Q: The target is UPF0250 protein A3I02_03575 from Betaproteobacteria, and the binder is a nanobody, each numbered sequentially along the chain shown.

Target: MIEPTLLEYPCDFPIKILGHSQAGFAQAVLGVVRRHAPDFDGAAMEMKTSKRGKYLSVTCVIRATSREQLEGLYQELCDHPMVVMVL

Starting nanobody: QVQLQESGGGLVQPGGSLRLSCAASGFNLSDYSVYWVRQAPEKGLEWVSTIQRNGGITYYKDSVKGRFTVSRDNAKNTLYLQMNSLKPEDAAQYYCARLLSFSGDRITPLYRGQGTQVTVSS

Predicted complex (target, then binder):
């Protein structure tokens, strides 16, 4: 069971984005993230490939400034055709 | 208050079928992408399936594709997972999940219910 976390804005908020292994995934995620967190440094994006190479996982730590920002970011990520899950 | 309540788990033999239900309250299920995830004892959470809010596009973990079907009934605000051809490796506590639940100043990044147990044994 995941416990609630207290947020005090602004804060660093880690987001993990899972997608199928395909070209352009990281660029698509970066584009969405920068629309909602323009200060995000793309060089800080962490990428991991699954053991069998079927999935890509991207981790972004963003500066969260409001509930509306986080909700908008998560919604746009979840709507993206390359994204299968956001954590 | 956002609530998710899973049900429909049980004991089946290999090759059997189960249909899991996830009743949502406090939000409209069709407004969010929703997930099925599972957890076997002493293992981490494993993504199983996604249904996107846009057009109801579905995704499946490779090992369940063709055997599991995710769907939703907007009139009942309920998510379903039809599980066919069950294998021992499918045994787990199953949860439906939604991203981000806010309660005042608190956030739950992946909100899920209490889960429902699926056991597959011969």
């Amino acid at each position: 069971m995941i416990e609630p976390t207290l947020l005090e804005y602004p804060c660093d908020f880690p987001i993990k984005i899972l997608g199928h292994s395909q070209a352009g995934f990281a660029q698509a995620v970066l584009g969405v993230v920068r629309r909602h967190a323009p200060d995000f440094d793309g060089a800080a994006m962490e990428m991991k490939t699954s053991k069998r190479g079927k999935y890509l996982s991207v981790t972004c730590v963003i500066r969260a400034t409001s509930r509306e920002q986080l909700e908008g970011l998560y919604q746009e990520l979840c709507d993206h055709p390359m994204v299968v899950m956001v954590l | 208050q956002v609530q998710l309540q899973e049900s429909g788990g049980g004991l089946v033999q290999p090759g059997g079928s189960l249909r899991l239900s996830c009743a949502a309250s406090g939000f409209n299920l069709s407004d969010y992408s929703v997930y099925w995830v599972r957890q076997a004892p002493e293992k981490g959470l494993e993504w199983v399936s996604t249904i996107q809010r846009n057009g109801g596009i579905t995704y499946y973990k490779d090992s369940v594709k063709g055997r599991f079907t995710v769907s939703r009934d907007n009139a009942k605000n309920t998510l379903y997972l039809q599980m066919n051809s069950l294998k021992p490796e499918d045994a787990a506590q199953y949860y439906c999940a939604r991203l981000l639940s806010f309660s005042g100043d608190r956030i739950t990044p992946l909100y899920r219910g209490q889960g429902t147990q699926v056991t597959v044994s011969s």

All structures and changes in binding here are predicted, not measured.

The first step gives the binder valine in place of Gln52 and leucine in place of Tyr59 in CDR2, with glutamine in place of Phe102 and tryptophan in place of Leu110 in CDR3. How does it fare?

A: It ranks lower than the starting design, which remains the template. The variant has no reliable pose, so its contacts are unknown. In the template, Gln52 and Tyr59 hydrogen-bond to the target's backbone at Cys78, His80 and Pro81. Valine and leucine side chains cannot do that, which may contribute.

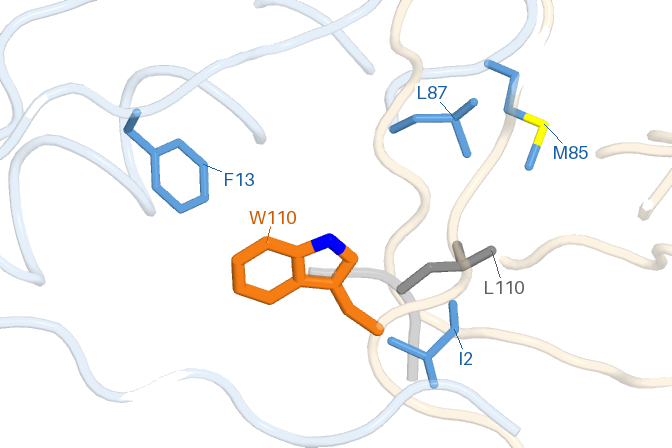
Tryptophan (orange) in place of Leu110 (gray), overlaid on the template's pose, with target Ile2, Phe13, Met85 and Leu87 (blue). These views use one predicted model apiece and draw its polar contacts as dashes; the description keeps to bonds found in a majority of the models.

Q: What about tryptophan in place of Ser33 and methionine in place of Tyr35 in CDR1, plus alanine in place of Gln52 and tryptophan in place of CDR3's Leu100?

A: This is a poorer predicted binder, and its placement is uncertain. The template's Ser33 grazes target Cys78, Tyr35 rests on target Met85, and Leu100 on target Tyr74. The tryptophans might crowd that surface, and alanine cannot supply Gln52's hydrogen bonds, but no single cause is isolated.

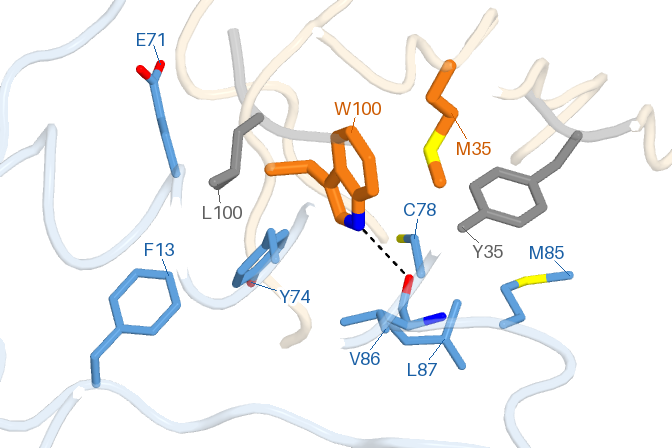
Tryptophan in place of Leu100 and methionine in place of Tyr35, with target Tyr74, Cys78 and Met85.

Q: And isoleucine in place of Thr108, in CDR3?

A: It is predicted to be tolerated, ranking about level, and the template stays. Threonine touches target Ile2, while the more hydrophobic isoleucine also reaches Pro4, with no evident benefit.

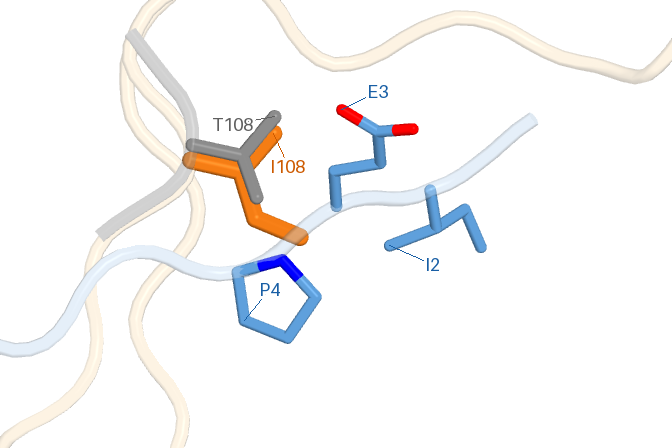
Isoleucine in place of Thr108, with target Ile2, Glu3 and Pro4.

Q: What does lysine in place of Arg106 do in the same loop?

A: Predicted affinity is about the same, so arginine stays. Both long, positive side chains lie along target Pro4, Thr5 and Leu6. Elsewhere, the binder's Asp62 loses its backbone hydrogen bond to target Tyr55.

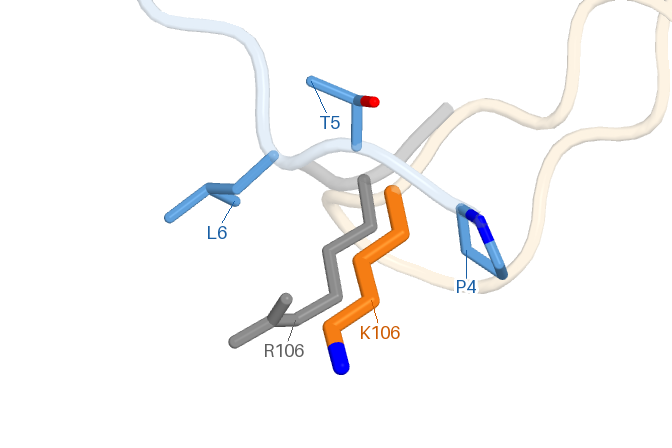
Lysine in place of Arg106, with target Pro4, Thr5 and Leu6.

Q: And next door, leucine in place of Asp105?

A: The ranking hardly moves, and the template is unchanged. Either residue makes a backbone-to-backbone hydrogen bond with target Leu7, which needs no particular side chain. Leucine adds contact with target Leu6, while the binder's Leu99 loses touch with target Val86.

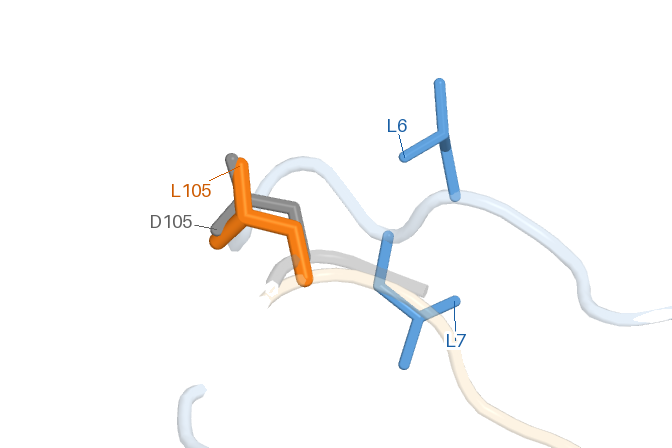
Leucine in place of Asp105, with target Leu6 and Leu7.

Q: Suppose the binder takes glycine in place of Ser33, phenylalanine in place of Tyr59, aspartate in place of Phe102 and alanine in place of CDR3's Ile107?

A: It ranks worse and is set aside. With no dependable pose, the reasons are inferences. Phenylalanine lacks the hydroxyl for bonding to target Pro81, and alanine is probably too short to cover target Thr5, Leu7 and Phe13 as isoleucine does. Aspartate would also bring negative charge near target Glu71.

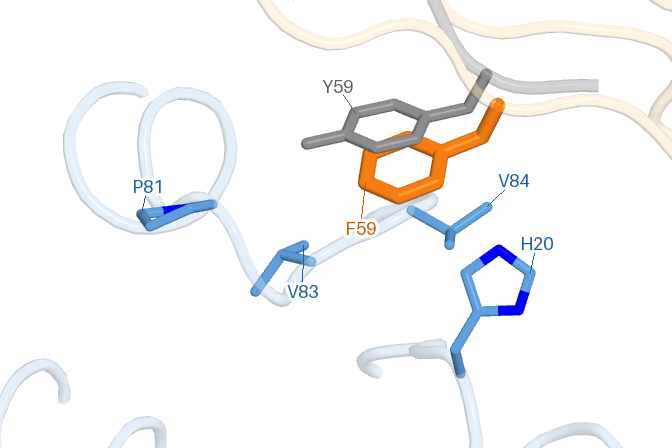
Phenylalanine in place of Tyr59, with target His20, Pro81, Val83 and Val84.

Q: How about asparagine in place of Leu99 and tyrosine in place of Asp105, both in CDR3?

A: Predicted affinity is far higher, and this becomes the template. Leu99 sits against target Tyr74, Cys78 and Val86. Asparagine gives up Cys78, keeps the others and hydrogen-bonds to Val86's backbone, as the binder's Tyr35 now does too. Tyr105 preserves the backbone bond with target Leu7, though contacts with target Ile2 and Thr5 loosen. Satisfying the polar backbone of a target strand plausibly helps, but neither substitution can be credited alone.

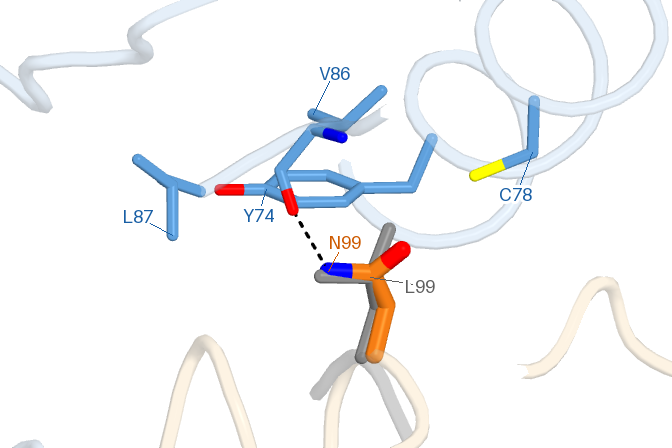
Asparagine in place of Leu99, with target Tyr74, Cys78, Val86 and Leu87.

Q: What follows from glycine in place of Asn99, alanine in place of Tyr105, isoleucine in place of Thr108 and valine in place of Leu110?

A: This CDR3 variant ranks far lower and is dropped. It cannot be placed with confidence. Glycine removes the amide that bonds to target Val86, and valine shortens a side chain lying against target Ile2, Met85 and Leu87. Either loss could matter, as could that of the tyrosine ring.

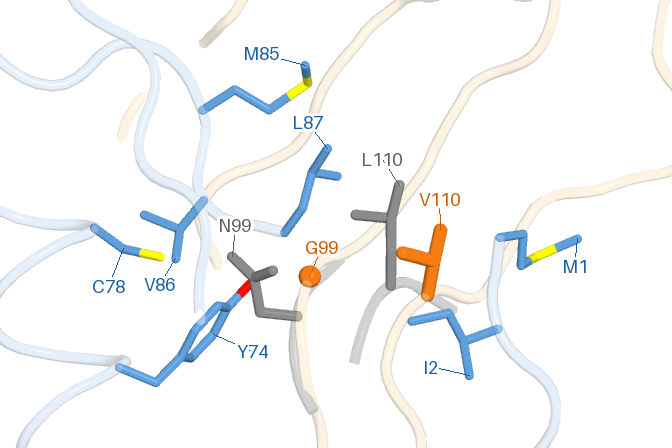
Glycine in place of Asn99 and valine in place of Leu110, with target Ile2, Tyr74, Met85, Val86 and Leu87.

Q: And lysine in place of Gln52, in CDR2?

A: It ranks higher and joins the template. Both residues hydrogen-bond to the backbone of target Cys78, His80 and Val83, so the contacts alone do not explain the gain. Lysine's positive charge probably suits the carbonyl oxygens exposed where the target's helix ends.

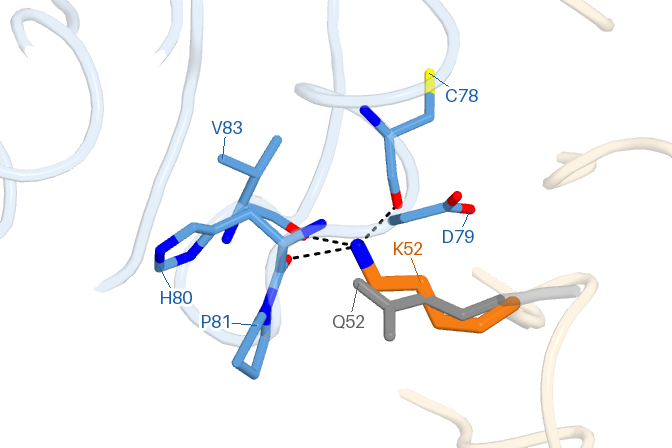
Lysine in place of Gln52, with target Cys78, His80 and Val83.

Q: The next step spans the binder's CDRs: alanine in place of Ser33, aspartate in place of Gly55, aspartate in place of Ser101 and threonine in place of Arg106. What happens?

A: The combination is predicted to be advantageous, and all four carry forward. Threonine touches target Pro4, Thr5 and Leu6, where the template's arginine reaches only Leu6. Alanine loses a hydrogen bond that serine by now makes to target Cys78's backbone, and neither aspartate has a lasting contact. The wider packing may help, but the credit cannot be divided.

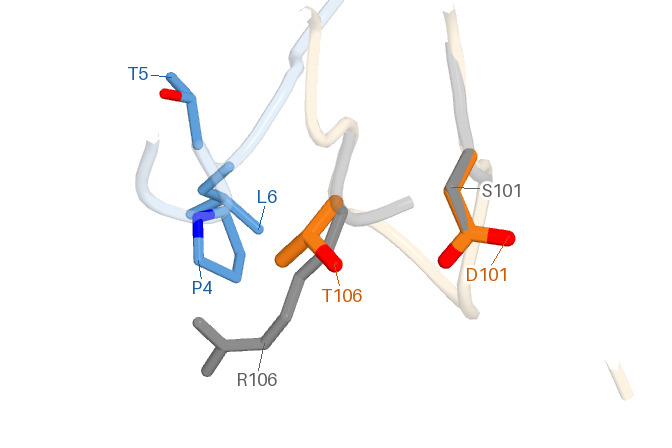
Threonine in place of Arg106 and aspartate in place of Ser101, with target Pro4, Thr5 and Leu6.

Q: What about aspartate in place of Tyr105 with proline in place of Ile107?

A: The pair is predicted to be damaging and is not kept. The backbone bonds to target Leu7 and Thr5 both disappear. Isoleucine nestles against target Leu7 and Phe13, whereas proline only brushes Phe13. Proline has no backbone amide hydrogen and restricts the chain's shape, so it may disrupt the pairing.

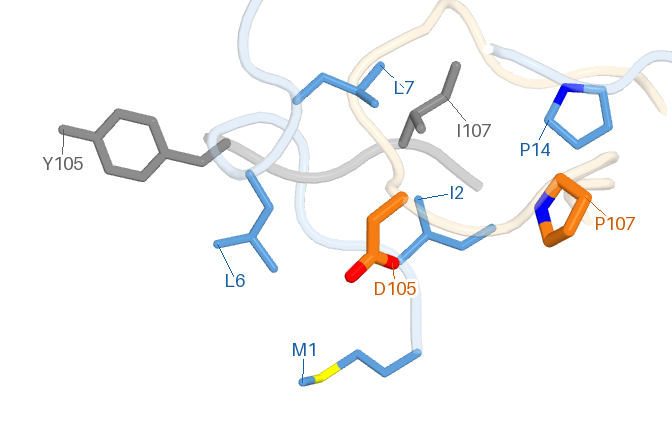
Proline in place of Ile107 and aspartate in place of Tyr105, the old binder overlaid on the new pose, with target Ile2, Leu6 and Leu7.

Q: And glutamine in place of Lys52 and arginine in place of Asn54 in CDR2, with aspartate in place of Tyr105 and phenylalanine in place of Ile107?

A: That is a far poorer predicted binder, so the template holds. Glutamine keeps the bond to target Cys78 but loses His80 and Val83, and residue 54 only skims target Asp79 either way. Phenylalanine reaches target Tyr74, yet the binder's Tyr35 loses its bond to target Val86, and Asn99 its packing there. The cost may be spread over several sites.

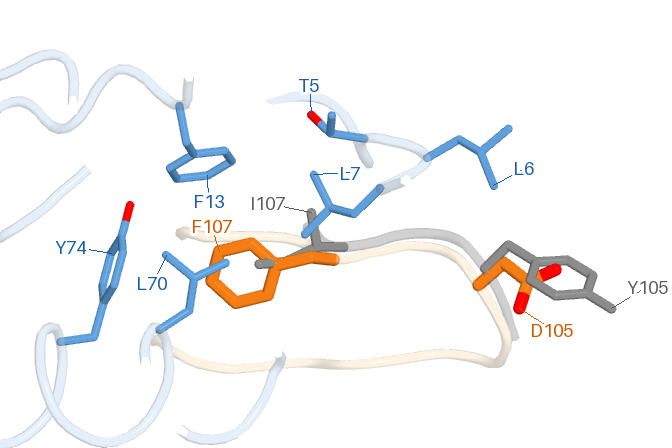
Phenylalanine in place of Ile107 and aspartate in place of Tyr105, with target Leu6, Leu7, Phe13 and Tyr74.

Q: What if the step is only aspartate in place of Tyr105 and phenylalanine in place of Ile107?

A: It ranks lower and is not adopted. Both backbone bonds survive and phenylalanine adds target Tyr74, while the binder's Thr106 loses target Pro4, so the contacts explain little. The drop is smaller than in the previous step, suggesting that the CDR2 substitutions there carry a cost of their own.

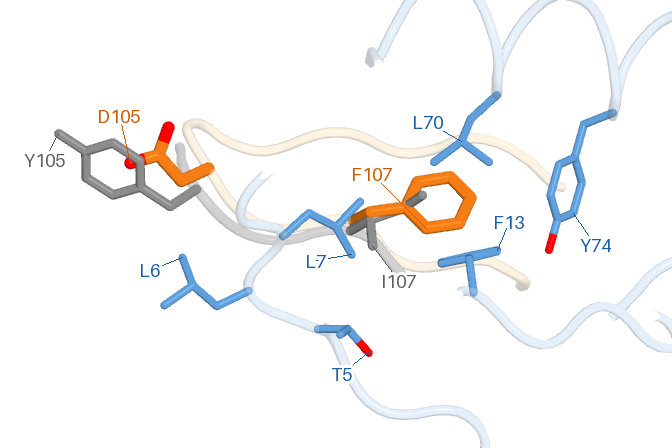
Phenylalanine in place of Ile107 and aspartate in place of Tyr105, with target Thr5, Leu7, Phe13 and Tyr74.

Q: How do asparagine in place of Phe102 and glutamine in place of Thr108 fare?

A: Predicted affinity is lower, and neither is kept. The phenylalanine ring lies against Arg67 and Glu71 on the target's helix, while asparagine scarcely reaches Arg67. Glutamine loses threonine's contact with target Ile2, and the binder's Ile107 loses its bond to target Thr5. CDR3 seems to loosen in both regions.

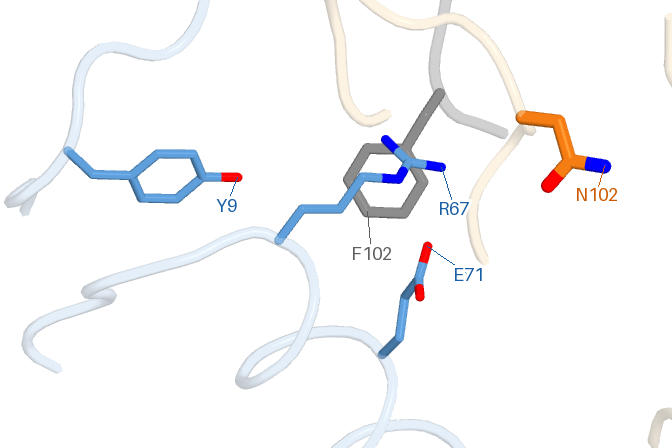
Asparagine in place of Phe102, with target Tyr9, Arg67 and Glu71.

Q: What of leucine in place of Thr50 and isoleucine in place of Lys52 in CDR2, with phenylalanine in place of Tyr105 and tryptophan in place of Ile107?

A: The variant ranks far worse and is discarded. No trustworthy pose emerges. Hydrocarbon side chains cannot replace Thr50's hydrogen bond to the backbone of target Val84, or those Lys52 makes nearby, and tryptophan may be too bulky for isoleucine's site.

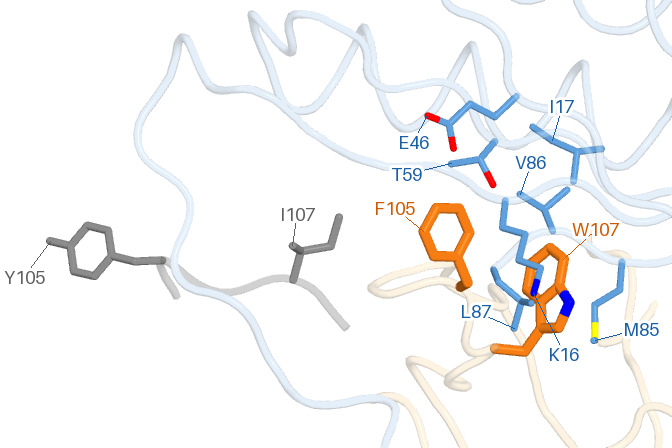
Tryptophan in place of Ile107 and phenylalanine in place of Tyr105, overlaid on the template's pose, with target Lys16, Ile17, Met85 and Leu87.

Q: What comes of proline in place of Thr106 and serine in place of Ile107, both in CDR3?

A: Together they rank lower, leaving the template as it is. Neither new residue keeps a lasting hold on the target. Threonine's packing along target Pro4, Thr5 and Leu6 is gone, as are isoleucine's backbone bond to Thr5 and its contacts with Leu7 and Phe13. The binder's Phe102 also trades target Arg67 for Phe13 and Leu70. Proline may reshape the loop, and small, polar serine probably suits the hydrophobic patch poorly.

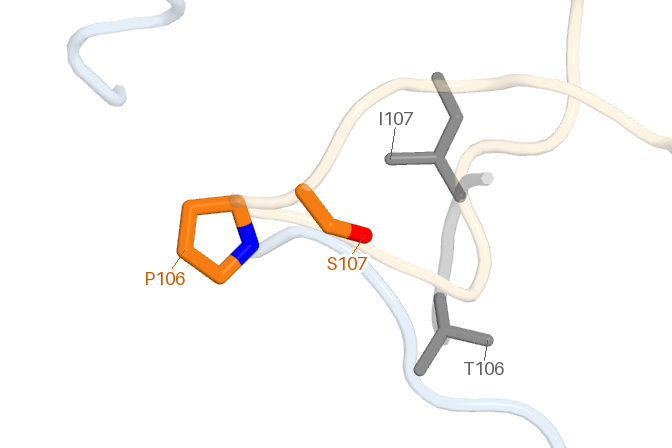
Serine in place of Ile107 and proline in place of Thr106, the old binder overlaid on the new pose, with no target residue near enough to be drawn.

Q: And arginine in place of Tyr35 with alanine in place of CDR2's Arg53?

A: This is predicted to be severely damaging, and the template stands. The new contacts are uncertain. Tyr35 rests on target Met85 and bonds to Val86's backbone, while Arg53 hydrogen-bonds to target Gln75 and forms a salt bridge with Asp79. Alanine can do neither, and a charge beside hydrophobic Met85 is probably unfavorable.

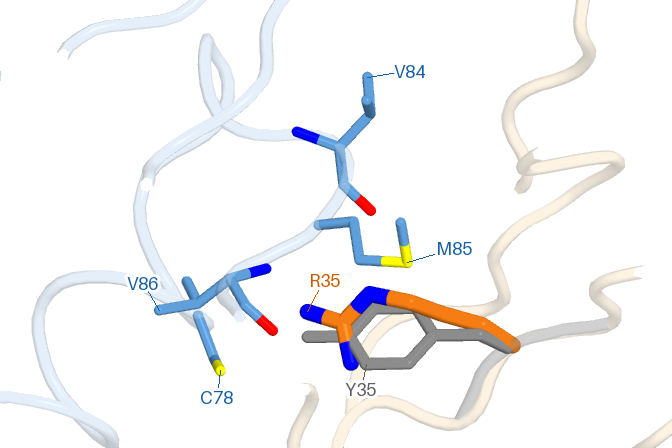
Arginine in place of Tyr35, overlaid on the template's pose, with target Cys78, Val84, Met85 and Val86.

Q: Which design ranks highest overall?

A: The current template, a far better predicted binder than the start. It carries Ala33, Lys52, Asp55, Asn99, Asp101, Tyr105 and Thr106.

Final nanobody: QVQLQESGGGLVQPGGSLRLSCAASGFNLSDYAVYWVRQAPEKGLEWVSTIKRNDGITYYKDSVKGRFTVSRDNAKNTLYLQMNSLKPEDAAQYYCARNLDFSGYTITPLYRGQGTQVTVSS

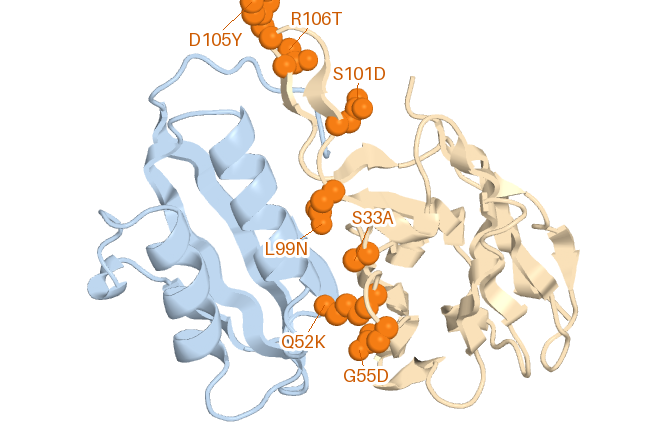
The final complex, with the target pale blue, the binder pale orange and the side chains that differ from the start as orange spheres.

Q: What does this target want from a binder?

A: The predictions favor hydrogen-bonding side chains aimed at the target's exposed backbone from Cys78 to Val86. The binder supplies them with Tyr35, Thr50, Tyr59, Asn99 and Lys52, which outranks glutamine in a direct comparison. Beside these, its positive Arg53 pairs with target Asp79, and its hydrophobic framework residues Val37 and Trp47 cover target Met85.

In CDR3, they favor backbone pairing of Tyr105 and Ile107 with target Leu7 and Thr5, together with nonpolar side chains: Leu100 and Phe102 on the target's helix, Ile107 against target Phe13, and Leu110 against target Ile2 and Leu87.

They disfavor combinations that strip the polar groups from CDR2, shrink Phe102 or exchange Ile107 for proline, a small residue or an aromatic one, though these warnings all rest on grouped substitutions. Extra hydrophobic contact alone, as with leucine at binder position 105 or isoleucine at 108, brings no predicted gain.